Target, a TFIIS-type domain-containing protein from Chloroflexota: MTQLSFTQKFFKMISSKQGFEAMQQESKTWMVQCSNCKYEQSIWDIGGIRSGASGNPKTYMKCSNCNQRNWHSIYRKES
Starting antibody, heavy-chain and light-chain variable domains: VH: EVQLVESGGGLVQPGGSLRLSCAASGFTFSKQLMTWVRQAPGKGLEWVSVIDDEGDASYADSVKGRFTISRHNSKNTLFLQMNSLRAEDTAVYYCARFLGERQKTVWGQGTTVTVSS VL: DIQMTQSPSSLSASVGDRVTITCRASQSDFGPINWYQQKPGKAPKLLIFAIYRLITGAPSRFSGSGSGTDFTLTISSLQPEDFATYYCQQQDINSGWTFGQGTKLEIK

Predicted starting complex, target first:
């Protein structure tokens, strides 16, 4: 994605510059992986924001790589 | 000082059309993400549509194919063209600003759309 | 689409009470939630964005928390002007922007 999603634009507009930069950096550390083909993207790359949240949830969505709806794991990439 | 004023609501029969307008003042309209949210009588809020500064739009499933959001930046005006109206489209329609600096989110006062036979 | 379910649907409380309203998303997504206040006959106002961040100018008695699918709005000491309907809202890149059904907070 070469530009901000509507969600990312919304949070950019209502946040301070520092607050949004922190959300962006944190969102880049969170990964989403398709359970079927194992394709992995950061939450930032798919147009999302994940900041201030914890846990490793799963979500049901269409995978952009294999084009199937599958469960995706969400996890923080270790530093 | 930032203001949004909706207009164009009214009574219309099912299958009819209306065009809502939202006049904006007090900010740089052309750089803003703008949205429509509606509220049926006695019900909660429902998102309708959003348009970004480049004119790209997104819609709630309930209105896709029937509603079109647009903007006229030189006139500081946001529009919602509503076609094939149904009874469930009856609501107060608000426009809102979501882009800009660390300022309050701004909503208009709303315009009422009633779809009735 | 993601569904947002608020609890309770309504509640009565007295000035000075601590009030907690919860919001549950039907699944985890990629947008943090916001909280709005709406008084009768008025447009909604944003109170809290990105789970816990208080909008500039909002009273400090409002706070937000949560993670995953479960989110909470707390009013630490209820004031007369806080009687309103409160909405959570999630911005999901897959299903769009979804509001909860609202929680009406009334004076006891």
């Amino acid at each position: 994605m070469t530009q901000l999603s509507f969600t990312q634009k919304f949070f950019k507009m209502i946040s301070s510059k520092q607050g949004f930069e922190a959300m962006q950096q944190e969102s880049k550390t969170w990964m989403v992986q398709c359970s079927n083909c194992k394709y992995e993207q950061s939450i930032w790359d798919i147009g999302g924001i994940r900041s201030g949240a914890s846990g490793n949830p799963k979500t049901y969505m269409k995978c952009s790589n294999c084009n199937q709806r599958n469960w995706h794991s969400i996890y923080r990439k270790e530093s | 000082e930032v203001q949004l004023v909706e207009s164009g609501g009214g009574l219309v029969q099912p299958g009819g059309s209306l065009r809502l307008s939202c006049a904006a003042s007090g900010f740089t309209f052309s750089k803003q993400l703008m949205t429509w949210v509606r509220q049926a009588p006695g019900k909660g809020l429902e998102w309708v549509s959003v348009i970004d500064d480049e004119g790209d739009a997104s819609y709630a499933d309930s209105v896709k194919g029937r509603f079109t959001i647009s903007r006229h930046n030189s006139k500081n005006t946001l529009f919602l063209q509503m076609n094939s109206l149904r009874a469930e489209d009856t609501a107060v329609y608000y426009c809102a600003r979501f882009l800009g600096e660390r300022q309050k989110t701004v909503w208009g006062q709303g315009t009422t759309v009633t779809v009735s036979s | 689409d993601i569904q947002m379910t608020q609890s309770p649907s309504s509640l009565s409380a007295s000035v000075g009470d601590r009030v907690t309203i919860t919001c549950r998303a039907s699944q985890s997504d990629f947008g943090p939630i916001n909280w709005y206040q709406q008084k009768p006959g008025k447009a909604p106002k944003l109170l809290i964005f990105a789970i816990y961040r208080l909008i500039t100018g909002a009273p400090s008695r409002f706070s937000g928390s949560g993670s995953g699918t479960d989110f909470t709005l707390t009013i630490s000491s209820l004031q007369p002007e806080d009687f309103a309907t409160y909405y959570c809202q999630q911005q999901d890149i897959n299903s769009g922007w979804t509001f909860g059904q609202g929680t009406k907070l009334e004076i006891k």

Residues are numbered sequentially along each chain. The antibody sits over a helix near the start of the target, where Phe6, Phe10, Phe11, Met13 and Ile14 offer a greasy surface and Lys9 adds a positive charge. The light chain also reaches the loop from Gly47 to Ser54 and the nearby strands. Structures and outcomes alike are computed, not measured: each interface is modelled and the model is then scored. Each variant below is compared with the template, the best design so far.

What happens at the edge of CDR-H3 when a charged residue becomes greasy? The heavy-chain mutation E101L replaces a glutamate that has no steady contact with the target. It is predicted to be tolerated, scoring level with the template, which stays unchanged. Leu101 finds no steady contact either, so there is little for the swap to alter.

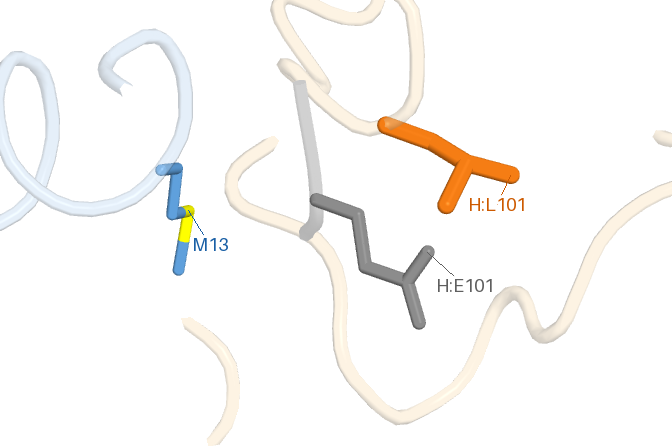
Heavy-chain E101L, with the old side chain in gray, the new one in orange and the target's Met13 in blue. These views use one predicted model apiece and draw its polar contacts as dashes; some don't hold up in repeat predictions, and the text doesn't count them.

What if a charge that does have a partner is removed? In CDR-H2, heavy-chain Asp52 lies against the target's Phe6 and forms a salt bridge with its Lys9. The mutation is D52L. Predicted affinity is lower, and the template stands. Leu52 touches Phe6, Lys9 and Met13, and heavy-chain Asp56 picks up a salt bridge with Lys9, yet this does not make up the loss. A likely reason is that leucine has no charge to offer the lysine.

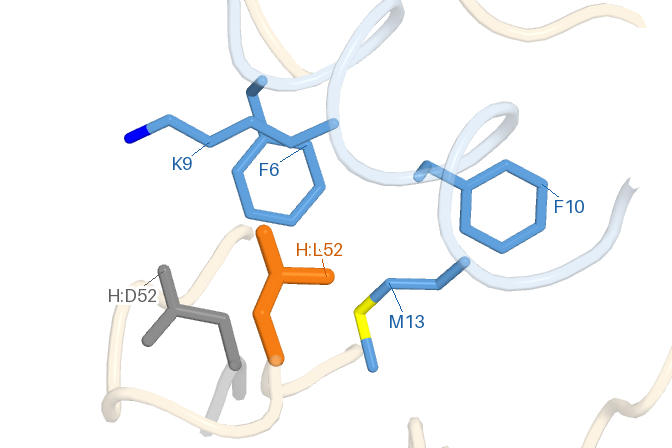
Heavy-chain D52L, the old binder laid onto the new pose, with the target's Phe6, Lys9, Phe10 and Met13.

Can several greasy swaps work together? This variant combines heavy-chain I51L, D56L and F98L with light-chain I51G. Heavy-chain Ile51 has no steady contact, Asp56 only grazes the target's Gln3 and Phe6, and Phe98 rests on Phe10; light-chain Ile51, in CDR-L2, covers Ala53. The set scores below the template, which is kept. Leu56 now sits against Phe6 and Leu98 still meets Phe10, but light-chain Gly51 loses its hold on Ala53. Glycine has no side chain to cover that alanine, which may contribute, though the four changes cannot be separated.

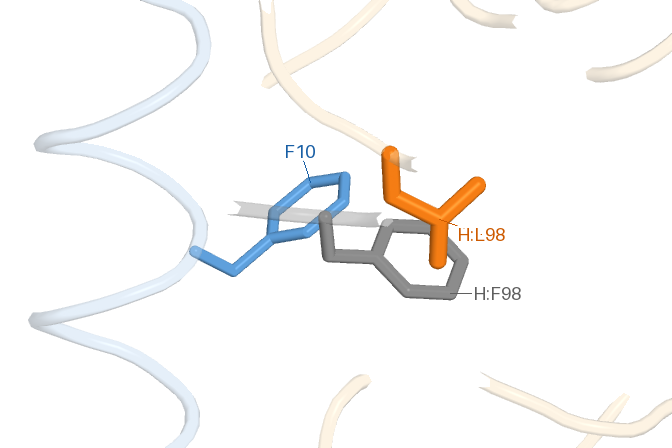
Heavy-chain F98L beside the target's Phe10.

Should a well-buried aromatic ever give way to a polar residue? Light-chain Phe30, in CDR-L1, touches the target's Val32, Ile43, Ile46, Thr59, Met61 and Ile74, and its backbone bonds with that of Ile49. The mutation is F30Q. It is predicted to be advantageous, and the variant becomes the template. Gln30 gives up those greasy contacts; its backbone hydrogen-bonds to Arg50, and light-chain Arg53 gains a hydrogen bond to Ser51. The contact list alone does not explain the gain.

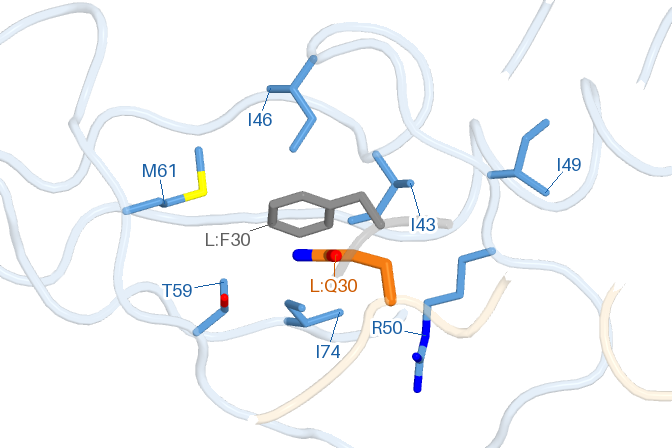
Light-chain F30Q with the target's Ile43, Ile46, Ile49, Arg50, Thr59, Met61 and Ile74.

How much does the ring at the tip of CDR-H3 matter? Heavy-chain Phe98 stacks its bulk against the target's Phe10, and the mutation F98A trims it to a methyl group. The variant scores below the template, so Phe98 stays. Ala98 still reaches Phe10, while contacts elsewhere with Ser15 and Ser16 disappear. The smaller side chain probably offers less greasy surface here.

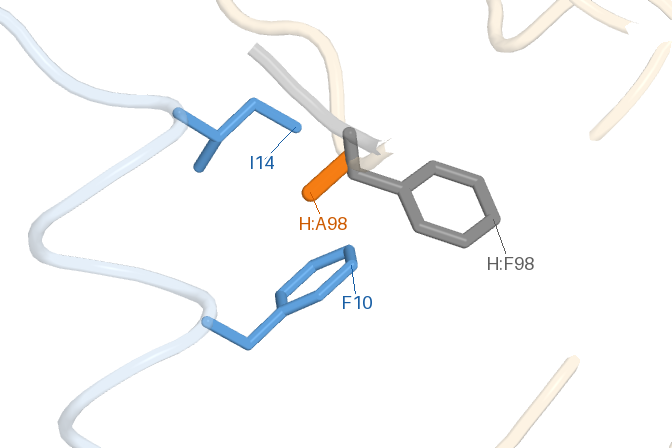
Heavy-chain F98A with the target's Phe10 and Ile14.

Can both chains be reshaped at once? This variant carries heavy-chain D52P and D56N with light-chain G31F and R53Y. In the template, Asp52 contacts Phe6 and pairs with Lys9, Asp56 lies on Phe6, Gly31 grazes Ile49 and Arg50, and Arg53 covers Met23 and hydrogen-bonds to Ser51. The combination is predicted to be strongly damaging, and the template remains. The model does not settle on a dependable arrangement, so no new contacts can be read. Losing charge at heavy-chain position 52 may hurt, but the blame cannot be divided.

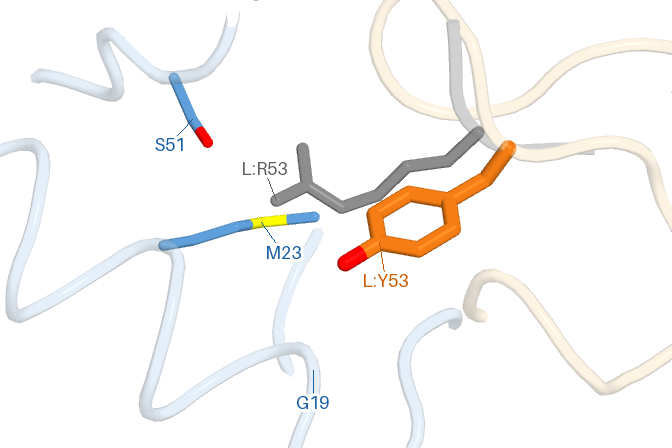
Light-chain R53Y, the variant laid onto the earlier design's pose, with the target's Gly19, Met23 and Ser51.

Does filling space with a slightly larger side chain help? Light-chain Ala50, in CDR-L2, nestles against the target's Phe11, and the mutation is A50V. Predicted affinity is lower, and alanine is retained. Val50 actually touches more of the target: Phe11, Met23, Ile49 and Ser51. Perhaps the spot has little room for extra bulk, so added contact comes at a cost.

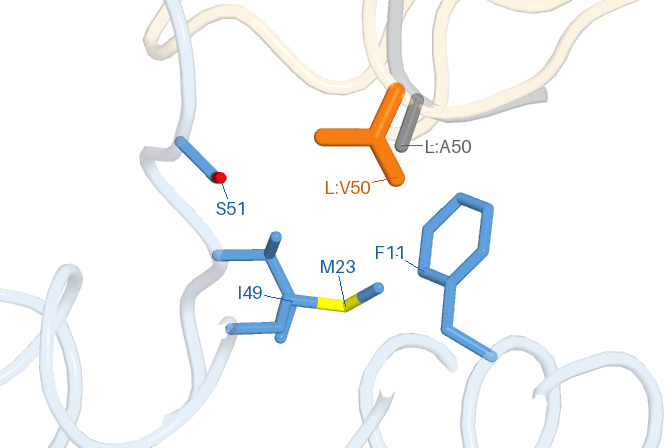
Light-chain A50V with the target's Phe11, Met23, Ile49 and Ser51.

What if charge is shed in CDR-H2 while the light chain is trimmed and made greasier? The mutations are heavy-chain D53F and D56T with light-chain P32A and Q91L. Asp53 pairs with the target's Lys9, Asp56 and Pro32 lie on Phe6 and Phe11 respectively, and Gln91 touches Phe10 and Phe11 while its backbone bonds to Thr7. Together they are predicted to be advantageous, and all four join the template. Phe53 has no steady contact, and heavy-chain Glu54 also loses its salt bridge with Lys9; the other three keep their partners. Leucine plausibly suits the two phenylalanines better than glutamine does, but no single change can claim the gain.

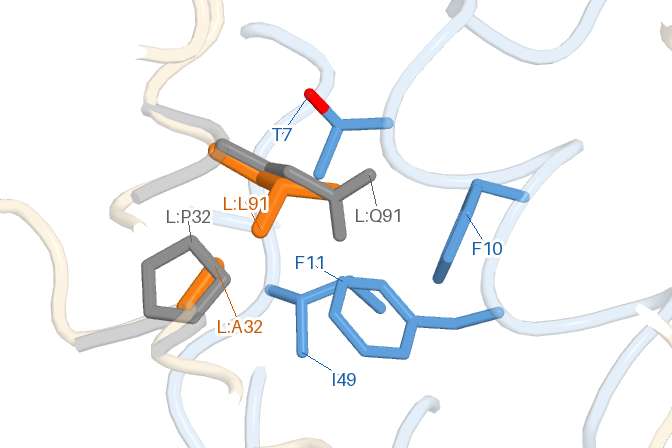
Light-chain Q91L and P32A with the target's Thr7, Phe10, Phe11 and Ile49.

Can CDR-H3 accept a methyl group where it has none? Heavy-chain Gly100 only skims the target's Met13 and Ile14, and the mutation is G100A. It is predicted to be neutral, and the template does not change. Ala100 gains a backbone-to-backbone hydrogen bond with Ile14 and touches Ile14 and Ser15, while heavy-chain Leu99 and Glu101 lose contacts with Met13 and Ser16. The gains and losses may simply offset each other.

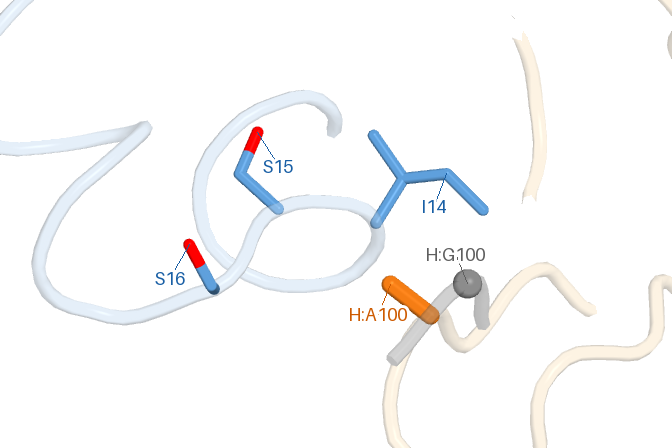
Heavy-chain G100A with the target's Ile14, Ser15 and Ser16.

Is light-chain Arg53 useful for its length or for its polar end? It covers the target's Met23 and hydrogen-bonds to Ser51; the mutation R53L keeps a greasy side chain but drops the charge. The variant scores far below the template, and arginine stays. Leu53 merely grazes Met23, and the bond to Ser51 is gone. Leucine cannot form that hydrogen bond, which is a likely part of the loss.

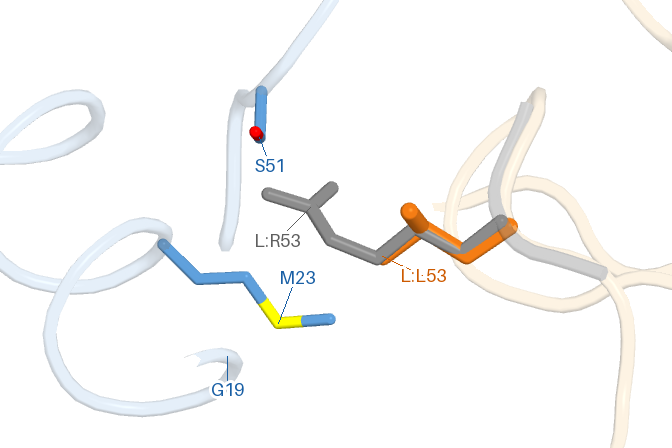
Light-chain R53L with the target's Gly19, Met23 and Ser51.

Would a broader spread of changes find new contacts? This variant has heavy-chain Q32M and S58G with light-chain D29E and I51Y. Gln32 lightly meets the target's Met13, Ser58 lies on Phe6, Asp29 brushes Arg50 and Pro57, and Ile51 covers Ala53. Predicted affinity is much lower, so none is carried forward. Met32 now rests firmly on Met13, and Tyr51 reaches Arg50, Ser51 and Ala53 and bonds to the backbone of Ile49; Gly58 and Glu29 lose ground. More contact plainly does not guarantee a better score, and the contacts do not reveal which change is at fault.

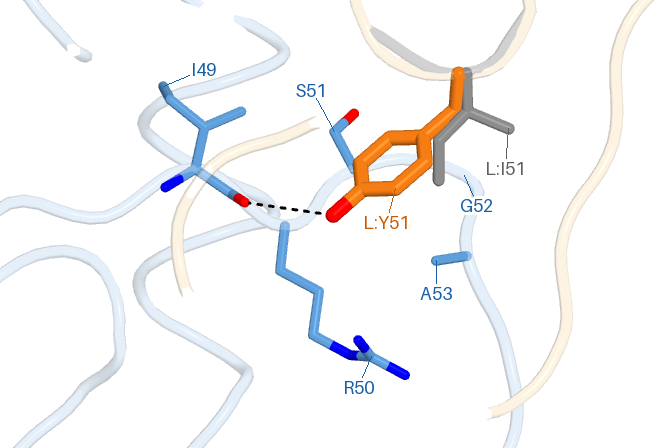
Light-chain I51Y with the target's Ile49, Arg50, Ser51, Gly52 and Ala53.

What if light-chain position 29, in CDR-L1, loses its side chain altogether? Asp29 makes only passing contact with the target's Arg50 and Pro57, and the mutation is D29G. It is predicted to be advantageous, and the variant becomes the template. Gly29 itself only grazes Thr59 and Ile74. Nearby, the backbone of light-chain Ser28 bonds to Thr59 and Gln30 meets Gly48; across the interface, heavy-chain Gly100 forms a backbone-to-backbone bond with Met13. A smaller residue may let the loop sit more comfortably.

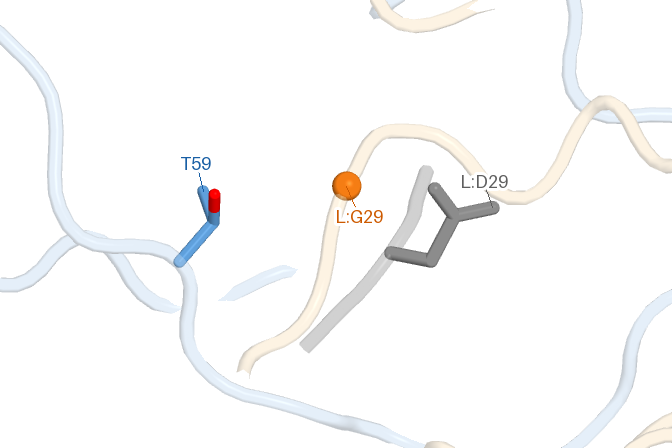
Light-chain D29G with the target's Thr59.

Does heavy-chain F98A behave the same way on this newer template? Phe98 again lies against the target's Phe10. This time the mutation is predicted to be tolerated, neither better nor worse, and the template keeps Phe98. Ala98 still touches Phe10, though heavy-chain Leu99 lets go of Met13. The need for the ring seems to depend on the surrounding design; the contacts do not show why.

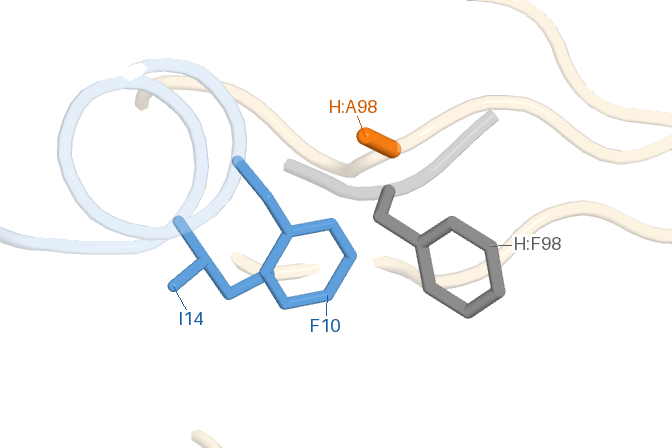
Heavy-chain F98A on the newer template, with the target's Phe10 and Ile14.

Can the light chain's greasy contacts be resized together? The mutations are light-chain I51V, R53F, I93V and W97F. Ile51 covers the target's Gly52 and Ala53; Arg53 holds Met23 and Ser51; Ile93 sits on Ile46 and Gly47; Trp97 lies on Phe6 and Phe10 and hydrogen-bonds to Thr7. The set is predicted to be severely damaging, and the template is unchanged. Its modelled pose is too uncertain to give new contacts. Phenylalanine cannot replace arginine's charge, which may matter, but the other three changes could contribute too.

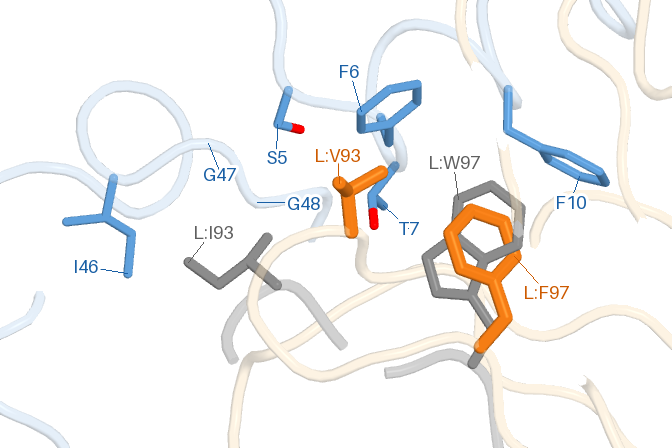
Light-chain I93V and W97F, the variant laid onto the earlier design's pose, with the target's Ser5, Phe6, Thr7, Phe10, Ile46, Gly47 and Gly48.

Does a positive charge matter at the far side of CDR-H3? Heavy-chain Gln103 has no steady contact with the target, and the mutation is Q103R. The score is essentially unchanged, and so is the template. Arg103 makes no steady contact either, although heavy-chain Gly100 loses its backbone bond with Met13. The position probably lies too far out to count for much.

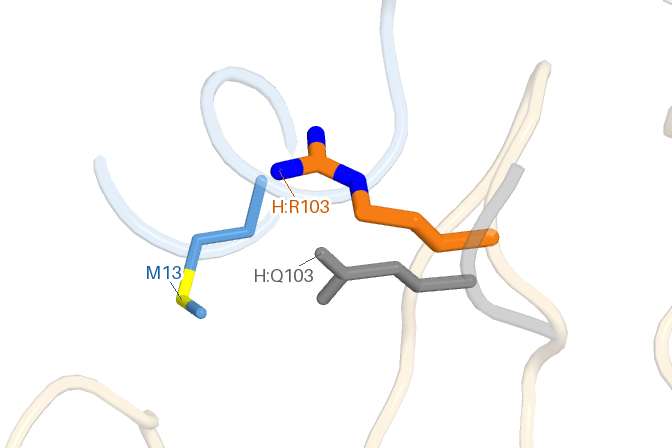
Heavy-chain Q103R with the target's Met13.

What if light-chain position 29 is given a ring? Gly29 lightly touches the target's Thr59 and Ile74, and the mutation is G29H. Predicted affinity is far lower, and glycine remains. His29 brushes Arg50, Pro57, Lys58, Thr59 and Ile74, while light-chain Gln30 and Ala32 lose contact with Gly48 and Ile49. The added bulk may crowd the loop.

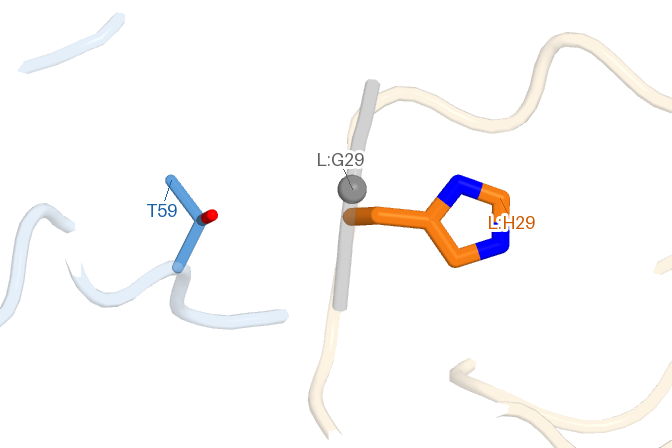
Light-chain G29H with the target's Thr59.

The best design is therefore the template carrying heavy-chain D53F and D56T and light-chain D29G, F30Q, P32A and Q91L. It is predicted to be far better than the start: VH: EVQLVESGGGLVQPGGSLRLSCAASGFTFSKQLMTWVRQAPGKGLEWVSVIDFEGTASYADSVKGRFTISRHNSKNTLFLQMNSLRAEDTAVYYCARFLGERQKTVWGQGTTVTVSS VL: DIQMTQSPSSLSASVGDRVTITCRASQSGQGAINWYQQKPGKAPKLLIFAIYRLITGAPSRFSGSGSGTDFTLTISSLQPEDFATYYCQQLDINSGWTFGQGTKLEIK

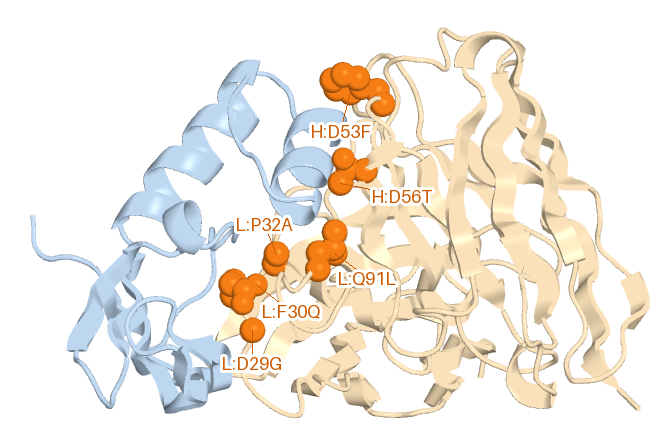
The whole final complex, with the target in pale blue, the binder in pale orange and the side chains that differ from the start as orange spheres.

What, then, does this target want from a binder? The predictions favor greasy side chains over the helix: heavy-chain Leu33 and Val50 and light-chain Leu91 and Trp97 all meet its phenylalanines in the final model. Beside them, heavy-chain position 52 favors a negative charge for the target's Lys9. Light-chain position 53 favors arginine, which spans Met23 and Ser51; leucine alone is costly there, and both aromatic replacements appear in failing combinations. Light-chain position 50 favors small alanine over valine, and position 29 favors glycine over aspartate or histidine. Glutamine does better than phenylalanine at light-chain position 30, despite touching less. Heavy-chain positions 100, 101 and 103 tolerate the single changes tried, whereas the value of Phe98 varies with the template. What to avoid is uncharged replacement of Asp52 or Arg53, and bulk added merely to gain contacts. Light-chain Ile51, Ile93 and Trp97 are best left alone for now, since their changes were tried only in combinations that scored poorly.